Researcher: This site on the thiamine biosynthesis protein ThiS, from the Bacteroidota/Chlorobiota group, mixes hydrophobic side chains, acidic groups and exposed backbone. How can a nanobody cover the greasy parts while satisfying the polar ones?

The target is: MNIKINGEILELNEKTNLSEFVTHRLNGKEPRGIAVALNDMIIPKSKWNETILSENDNVEIVHAVQGG

The starting nanobody is: QVQLQESGGGLVQAGGSLRLSCAASGNIPRIRIMGWYRQAPGKEREFVASISRSGRTQYADSVKGRFTISRDNAKNTVYLQMNSLKPEDTAVYYCAVIASRSSSDRDLYVYWGQGTQVTVSS

Computed backbone of the complex, before any changes:
């Protein structure tokens, strides 16, 4: 299946949740200071493990900043 | 820096309406997505609605048909019209924006407001 990640098309061969996806994308580094938007919805880290990626999903890994 | 200020919360009886506003101020070159999230006591923050710069909207299933999101790009302000309110809508409502500091999609930032309380009594 195909998804979009920060504007790039990526083919996934198997069912993948956000936690696995982010871990792989960050090469195992801690996801500190980042947030994830899926189809224009920010998904909290506590929900990443239960959030399954689907065909044509738009994923954005963004910097998390507290409002001033 | 960037600040988000929510307003419009309060106490309302079930079946009533409220309109929330969130104005973004500071140095925000380009806001791509504006949205609303809510957190009830003892629960995790959940998605309510979002709107893109072009006007494309998303809604949580629990609010579809009752809530309407809109934005004024000139004022960097997002609104949430909440109709037919239910006690389960009681929560602190937070606005959030995803903004780019450049033309690159790789330089995206998310900013959160401090929240406004909405209480719906039966």

Modeller: All structures and outcomes here come from computed models of the complex, not from measurement. Numbering runs sequentially along each chain, without an antibody scheme.

At the start, the binder's CDR3 pairs its backbone with target His63 and Val65. Binder Tyr37, Ile98, Val110 and Trp112 surround target Ile42, while binder Arg32 forms a salt bridge with target Glu60. Each trial is compared with the parent, meaning the best design so far.

Researcher: What does alanine 96 to glutamate do in CDR3?

Modeller: The variant is predicted to bind far worse. Ala96 only grazes target Ile42, and with glutamate no reliable pose emerges. A larger, charged group probably fits badly beside that hydrophobic residue.

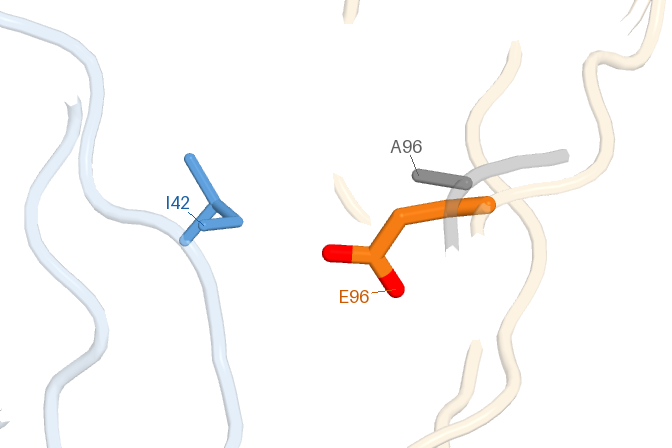
Alanine 96 to glutamate near target Ile42, with the old side chain gray, the new one orange and target residues blue. Here and below, any dashes link polar atoms that lie close in one sampled model; the description keeps to bonds found in a majority of the models.

Researcher: And leucine 108 to isoleucine, further along CDR3?

Modeller: That is a far poorer predicted binder. Leu108 rests against target Val62 and pairs its backbone with target His63, whereas the variant cannot be placed confidently. Branching next to the backbone may crowd this pairing.

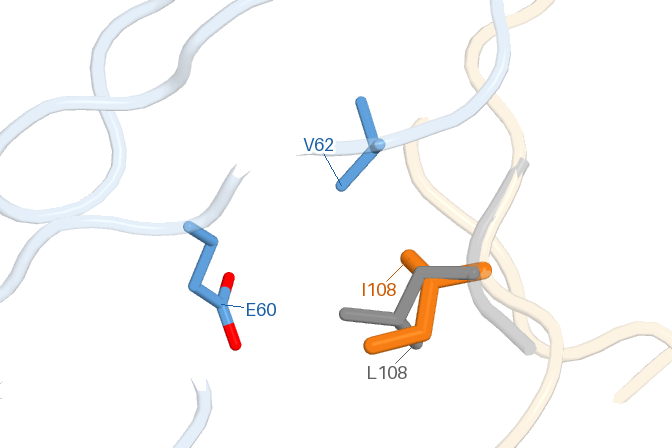
Leucine 108 to isoleucine beside target Glu60 and Val62.

Researcher: What about valine 110 to methionine in the same loop?

Modeller: It is predicted to bind worse. Val110 touches target Ile42, Val62 and Ala64. Methionine keeps the backbone hydrogen bonds but trades the first two contacts for target Ala35. The pose shifts, and binder Tyr37 and Glu44 lose their hydrogen bonds to the target. New contacts elsewhere apparently fail to compensate.

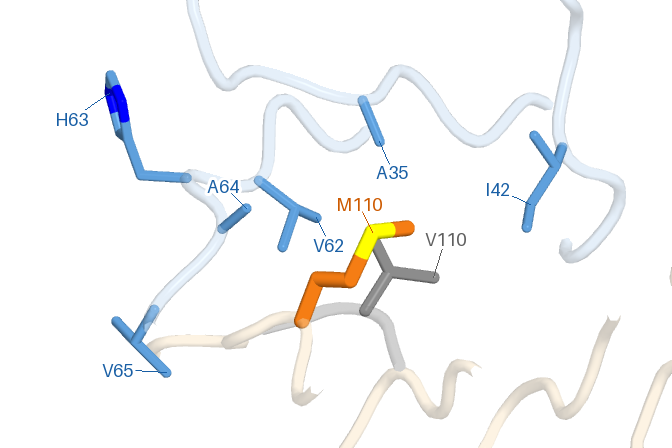
Valine 110 to methionine among target Ala35, Ile42, Val62 and Ala64.

Researcher: How does leucine 108 to phenylalanine fare?

Modeller: Predicted binding is about the same, so the parent stays. The backbone bond to target His63 survives, though packing on target Val62 goes. Binder Val110 leaves target Ala64, and binder Arg32 gains a salt bridge to target Asp40, so the changes may balance.

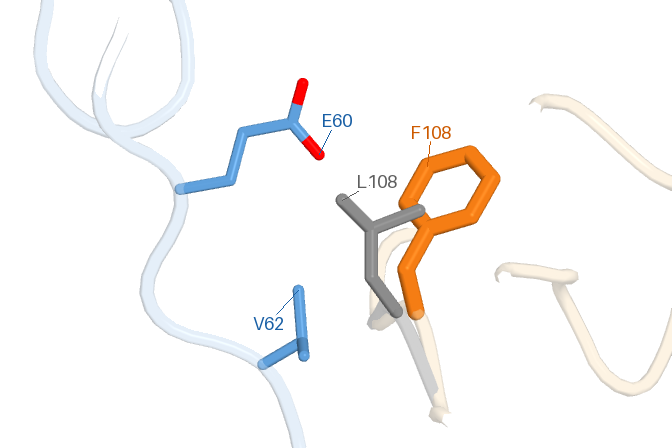
Leucine 108 to phenylalanine beside target Glu60 and Val62.

Researcher: Take glutamine 58 to asparagine in CDR2, with valine 110 to isoleucine.

Modeller: The pair makes a poorer predicted binder. Asn58 hydrogen-bonds to the backbone of target Asn39, which glutamine only brushes. Ile110 keeps valine's packing but loses the backbone bond to target Val65, and binder Trp112 leaves target Ile42. Neither substitution can be blamed separately.

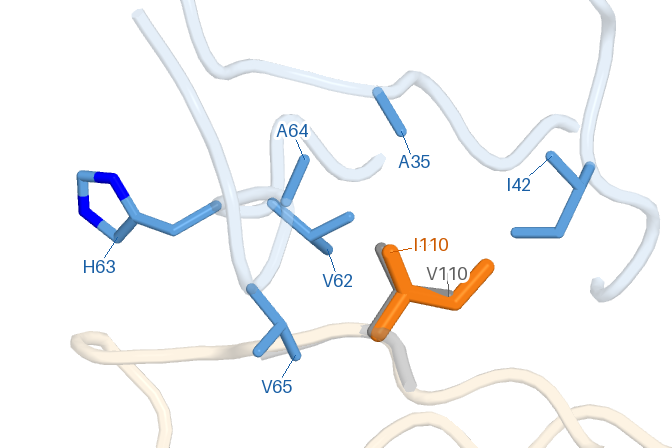
Valine 110 to isoleucine with target Ile42, His63 and Val65.

Researcher: What of tyrosine 109 to threonine plus tyrosine 111 to phenylalanine, both in CDR3?

Modeller: This design is predicted to bind worse. Both positions still touch target Val65, but Thr109 lacks tyrosine's contact with target His63. Losing that ring is a plausible cause, although the missing hydroxyl at 111 could contribute.

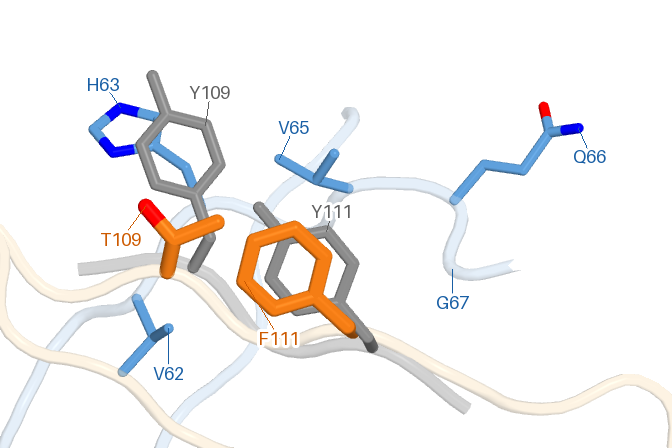
Tyrosine 109 to threonine and tyrosine 111 to phenylalanine near target His63 and Val65.

Researcher: And isoleucine 98 to leucine in CDR3?

Modeller: Leucine gives a poorer predicted binder. Ile98 packs against target Ile42, while Leu98 only skims it and target Ala37. Despite gains elsewhere, binder Ser50 and Leu108 lose hydrogen bonds to the target backbone. These side chains are isomers, so shape seems to matter here.

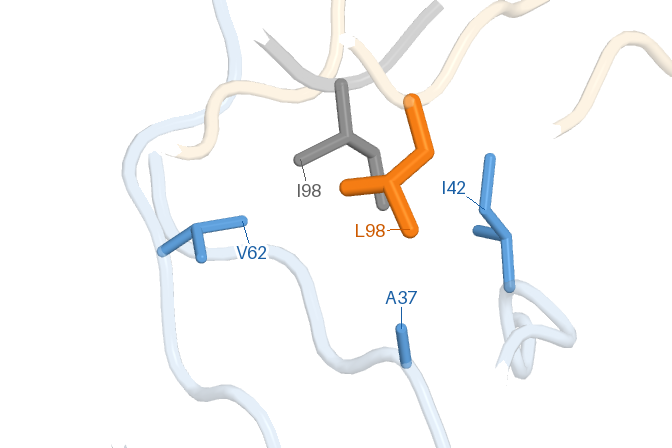
Isoleucine 98 to leucine among target Ala37, Ile42 and Val62.

Researcher: What happens with arginine 106 to asparagine and valine 110 to isoleucine?

Modeller: Together they are predicted to bind worse. CDR3 position 106 has no lasting target contact either way. Ile110 retains valine's contacts and adds target Ala35, so the contacts do not explain the decline.

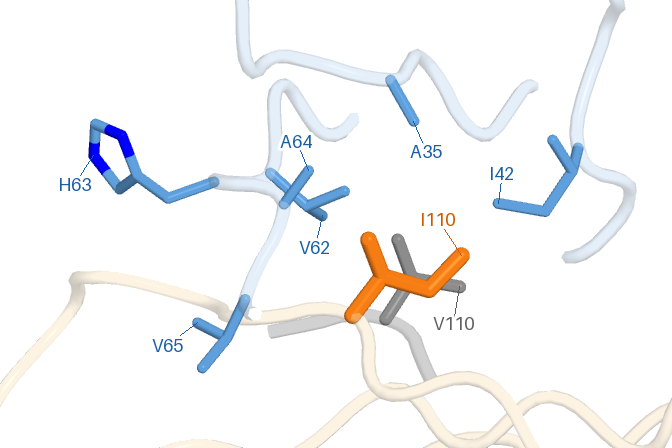
Valine 110 to isoleucine among target Ala35, Ile42, Val62 and Ala64.

Researcher: How about arginine 32 to lysine in CDR1, with valine 110 to methionine?

Modeller: The result is a poorer predicted binder. No dependable pose shows what becomes of Arg32's salt bridge to target Glu60, or of the packing at 110. Methionine alone is already unfavorable, so lysine's effect remains unclear.

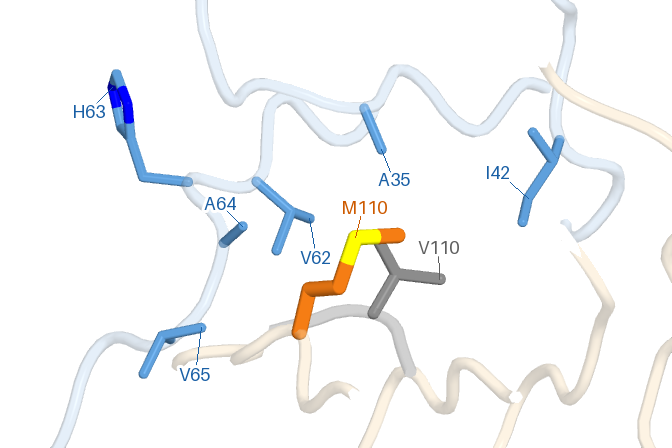
Valine 110 to methionine near target Ile42, Val62 and Ala64.

Researcher: What does isoleucine 33 to threonine do in CDR1?

Modeller: It is predicted to bind about as well, and the starting design remains the parent. Threonine stays against target Asp40 and adds a hydrogen bond to it, while binder Ile98 loses its packing on target Ile42. The new bond may only repay the cost of stripping water from polar groups.

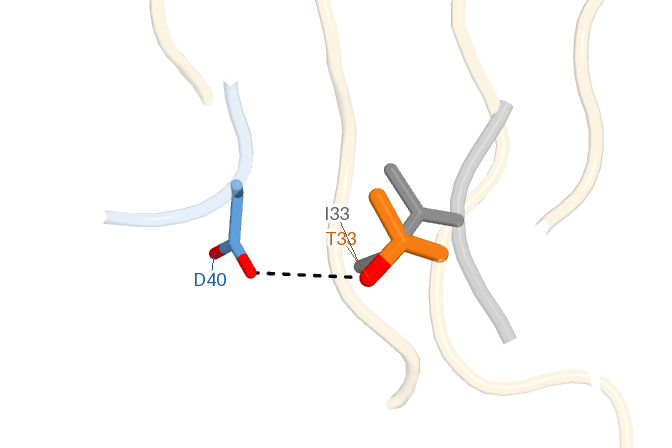
Isoleucine 33 to threonine beside target Asp40.

Researcher: And tyrosine 109 to tryptophan with valine 110 to leucine?

Modeller: This pair is predicted to bind better and becomes the parent. Trp109 covers target His63 and Val65, as tyrosine does. Leu110 keeps the backbone pairing and touches target Ile42, but no longer target Val62 or Ala64. Binder Ile98 also loosens from target Ile42. These contacts reveal neither the reason for the gain nor which substitution supplies it.

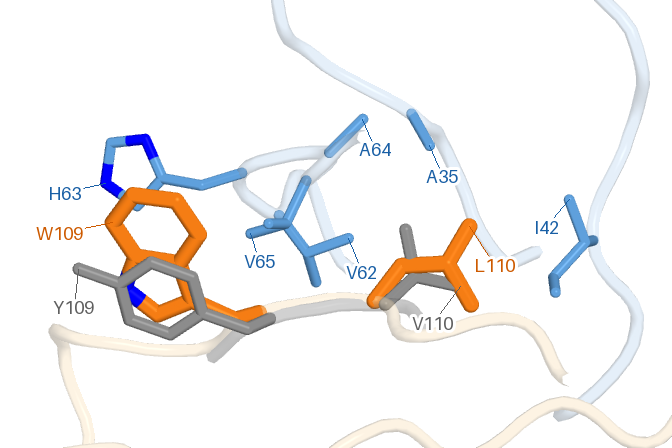
Tyrosine 109 to tryptophan and valine 110 to leucine with target Ile42, His63 and Val65.

Researcher: What about serine 52 to arginine in CDR2, with alanine 96 to tyrosine?

Modeller: That combination is predicted to bind far worse. Ser52 lightly touches target Asp40, as Ala96 does target Ile42, and the variant has no trustworthy pose. Crowding at 96 would fit the glutamate result too, but arginine may share the blame.

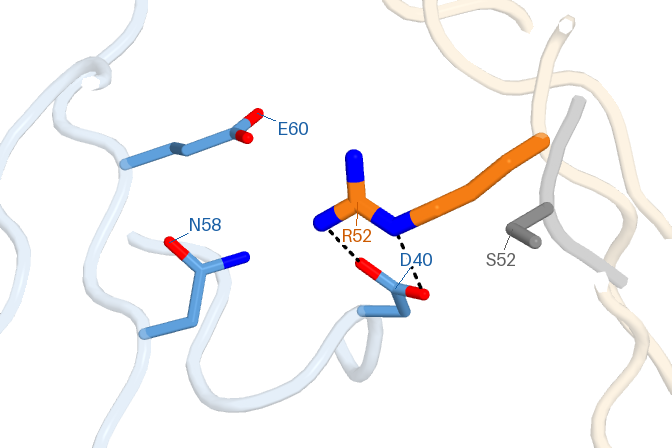
Serine 52 to arginine near target Asp40, Asn58 and Glu60.

Researcher: How does glutamine 58 to asparagine fare alone on this parent?

Modeller: It is a better predicted binder and is carried forward. The shorter amide hydrogen-bonds to the target backbone at Ile42 instead of Asn39. The pose shifts: binder Phe47 moves from target Met41 to Ile42 and Pro44, and binder Ile33 also meets target Ile42. That hydrophobic packing may outweigh the hydrogen bonds lost by binder Tyr37 and Glu44.

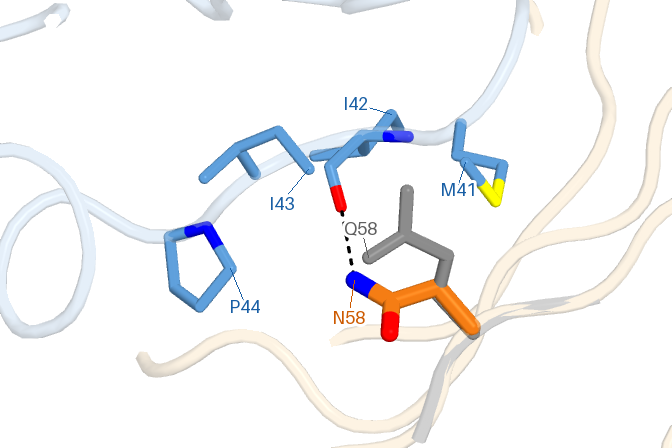
Glutamine 58 to asparagine near target Met41, Ile42 and Pro44, with the old binder laid onto the new pose.

Researcher: Take serine 104 to leucine and leucine 108 to phenylalanine, both in CDR3.

Modeller: Predicted binding hardly changes, and neither is kept. Position 104 makes no stable target contact in either form. Phe108 only brushes target Glu60 and Val62, where leucine packs, while binder Arg32 gains packing against that glutamate.

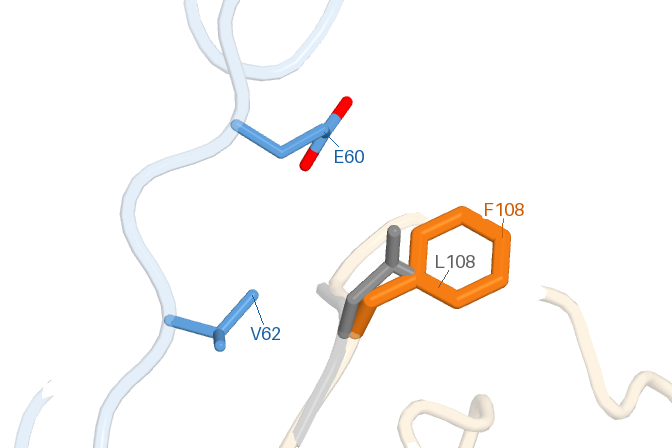
Leucine 108 to phenylalanine next to target Glu60 and Val62.

Researcher: And threonine 57 to lysine in CDR2, with tyrosine 111 to arginine?

Modeller: They yield a poorer predicted binder. Lys57 loses threonine's faint contact with target Met41, while Arg111 still lies against target Val65. Binder Arg56 exchanges packing on target Met41 for a salt bridge to target Asp40, and binder Trp109 leaves target His63. The lost packing may cost more than the charge pair returns.

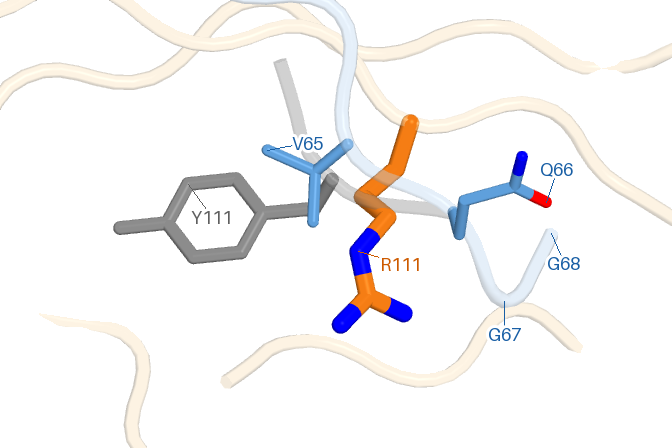
Tyrosine 111 to arginine beside target Val65 through Gly68.

Researcher: What of arginine 53 to serine in CDR2, with tryptophan 109 to tyrosine?

Modeller: The design is predicted to bind better and becomes the parent. Neither residue at 53 holds a target contact, and Tyr109 keeps target His63 and Val65 while giving up Ala64. The pose shifts again, restoring hydrogen bonds from binder Tyr37 to the target Ile42 backbone and from binder Glu44 to target Ser46. Binder Phe47 returns to target Met41. This reseating may help, but neither substitution can claim it alone.

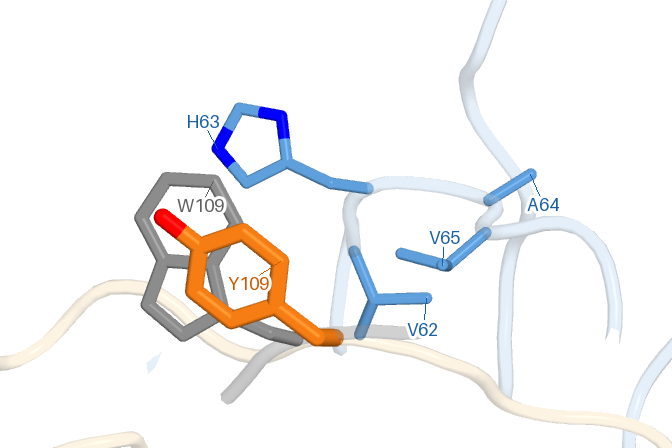
Tryptophan 109 to tyrosine beside target His63, Ala64 and Val65.

Researcher: What does isoleucine 98 to arginine do?

Modeller: It makes a far poorer predicted binder. In this parent, Ile98 lightly touches target Ala37, Ile42 and Val62, and with arginine the pose is uncertain. Those nonpolar neighbors probably cannot accommodate a long, charged side chain.

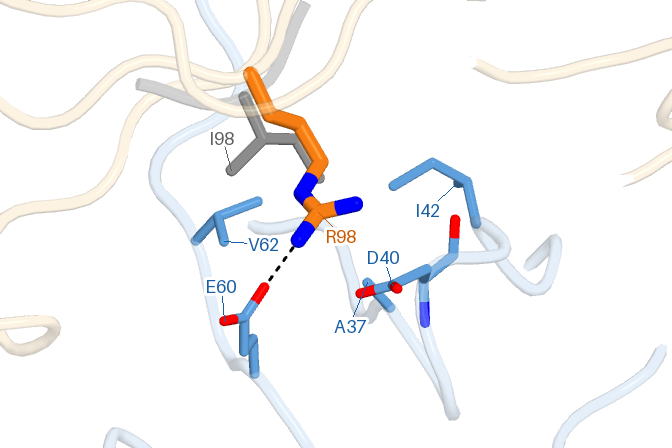
Isoleucine 98 to arginine among target Ala37, Asp40, Ile42, Glu60 and Val62.

Researcher: And isoleucine 33 to phenylalanine with isoleucine 98 to leucine?

Modeller: The pair is predicted to bind far worse. Phe33 adds target Ala37 and Ile42 to the existing Asp40 contact, and Leu98 settles against target Val62. However, binder Asp107 leaves target His63, and binder Trp112 leaves target Ile42. The ring may displace useful packing, though Leu98 is also unfavorable alone on the starting design.

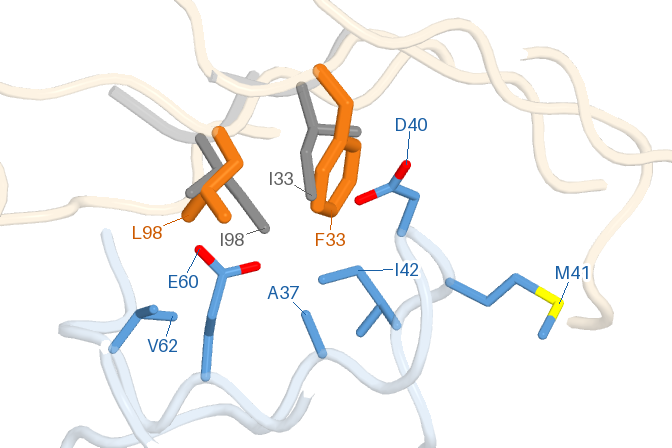
Isoleucine 33 to phenylalanine and isoleucine 98 to leucine with target Ala37, Asp40, Ile42 and Val62.

Researcher: Which design is best overall?

Modeller: The one carrying arginine 53 to serine, glutamine 58 to asparagine and valine 110 to leucine, with tyrosine restored at 109. It is predicted to bind far better than the start, and its interface is modelled with confidence.

Its sequence is: QVQLQESGGGLVQAGGSLRLSCAASGNIPRIRIMGWYRQAPGKEREFVASISSSGRTNYADSVKGRFTISRDNAKNTVYLQMNSLKPEDTAVYYCAVIASRSSSDRDLYLYWGQGTQVTVSS

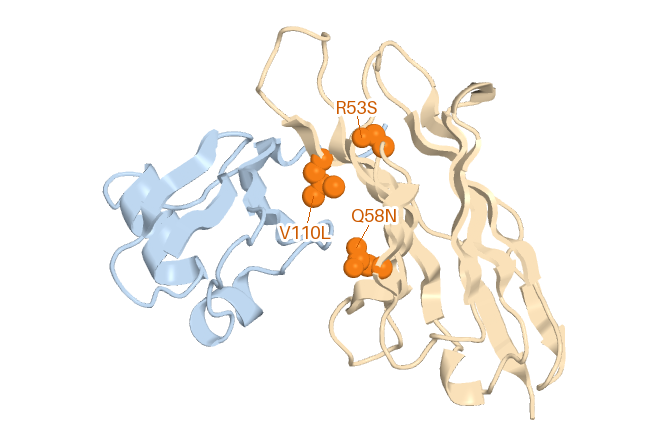
The final complex, with the target pale blue, the binder pale orange and side chains that differ from the start as orange spheres.

Researcher: So what does this target want from a binder?

Modeller: The predictions favor a CDR3 whose backbone at 108 and 110 pairs with target His63 and Val65. Leucine suits both positions, with phenylalanine tolerated at 108, and tyrosines at 109 and 111 cover target Val65. Binder Tyr37, Leu110 and Trp112 enclose target Ile42, while binder Phe47 covers target Met41.

Around this hydrophobic center, binder Arg32 pairs with target Asp40 and Glu60, and binder Arg56 with the same aspartate. Binder Glu44 and Ser50 add hydrogen bonds. The models also favor alanine at binder position 96, isoleucine at 98, isoleucine or threonine at 33, and asparagine at 58 in the Leu110 background.

They disfavor glutamate at 96, arginine or leucine at 98, isoleucine at 108 and methionine at 110. Paired substitutions give weaker evidence against isoleucine at 110, rings at 33 or 96, and removing the ring at 109 or 111. In this interface, side-chain shape appears to matter as much as hydrophobicity.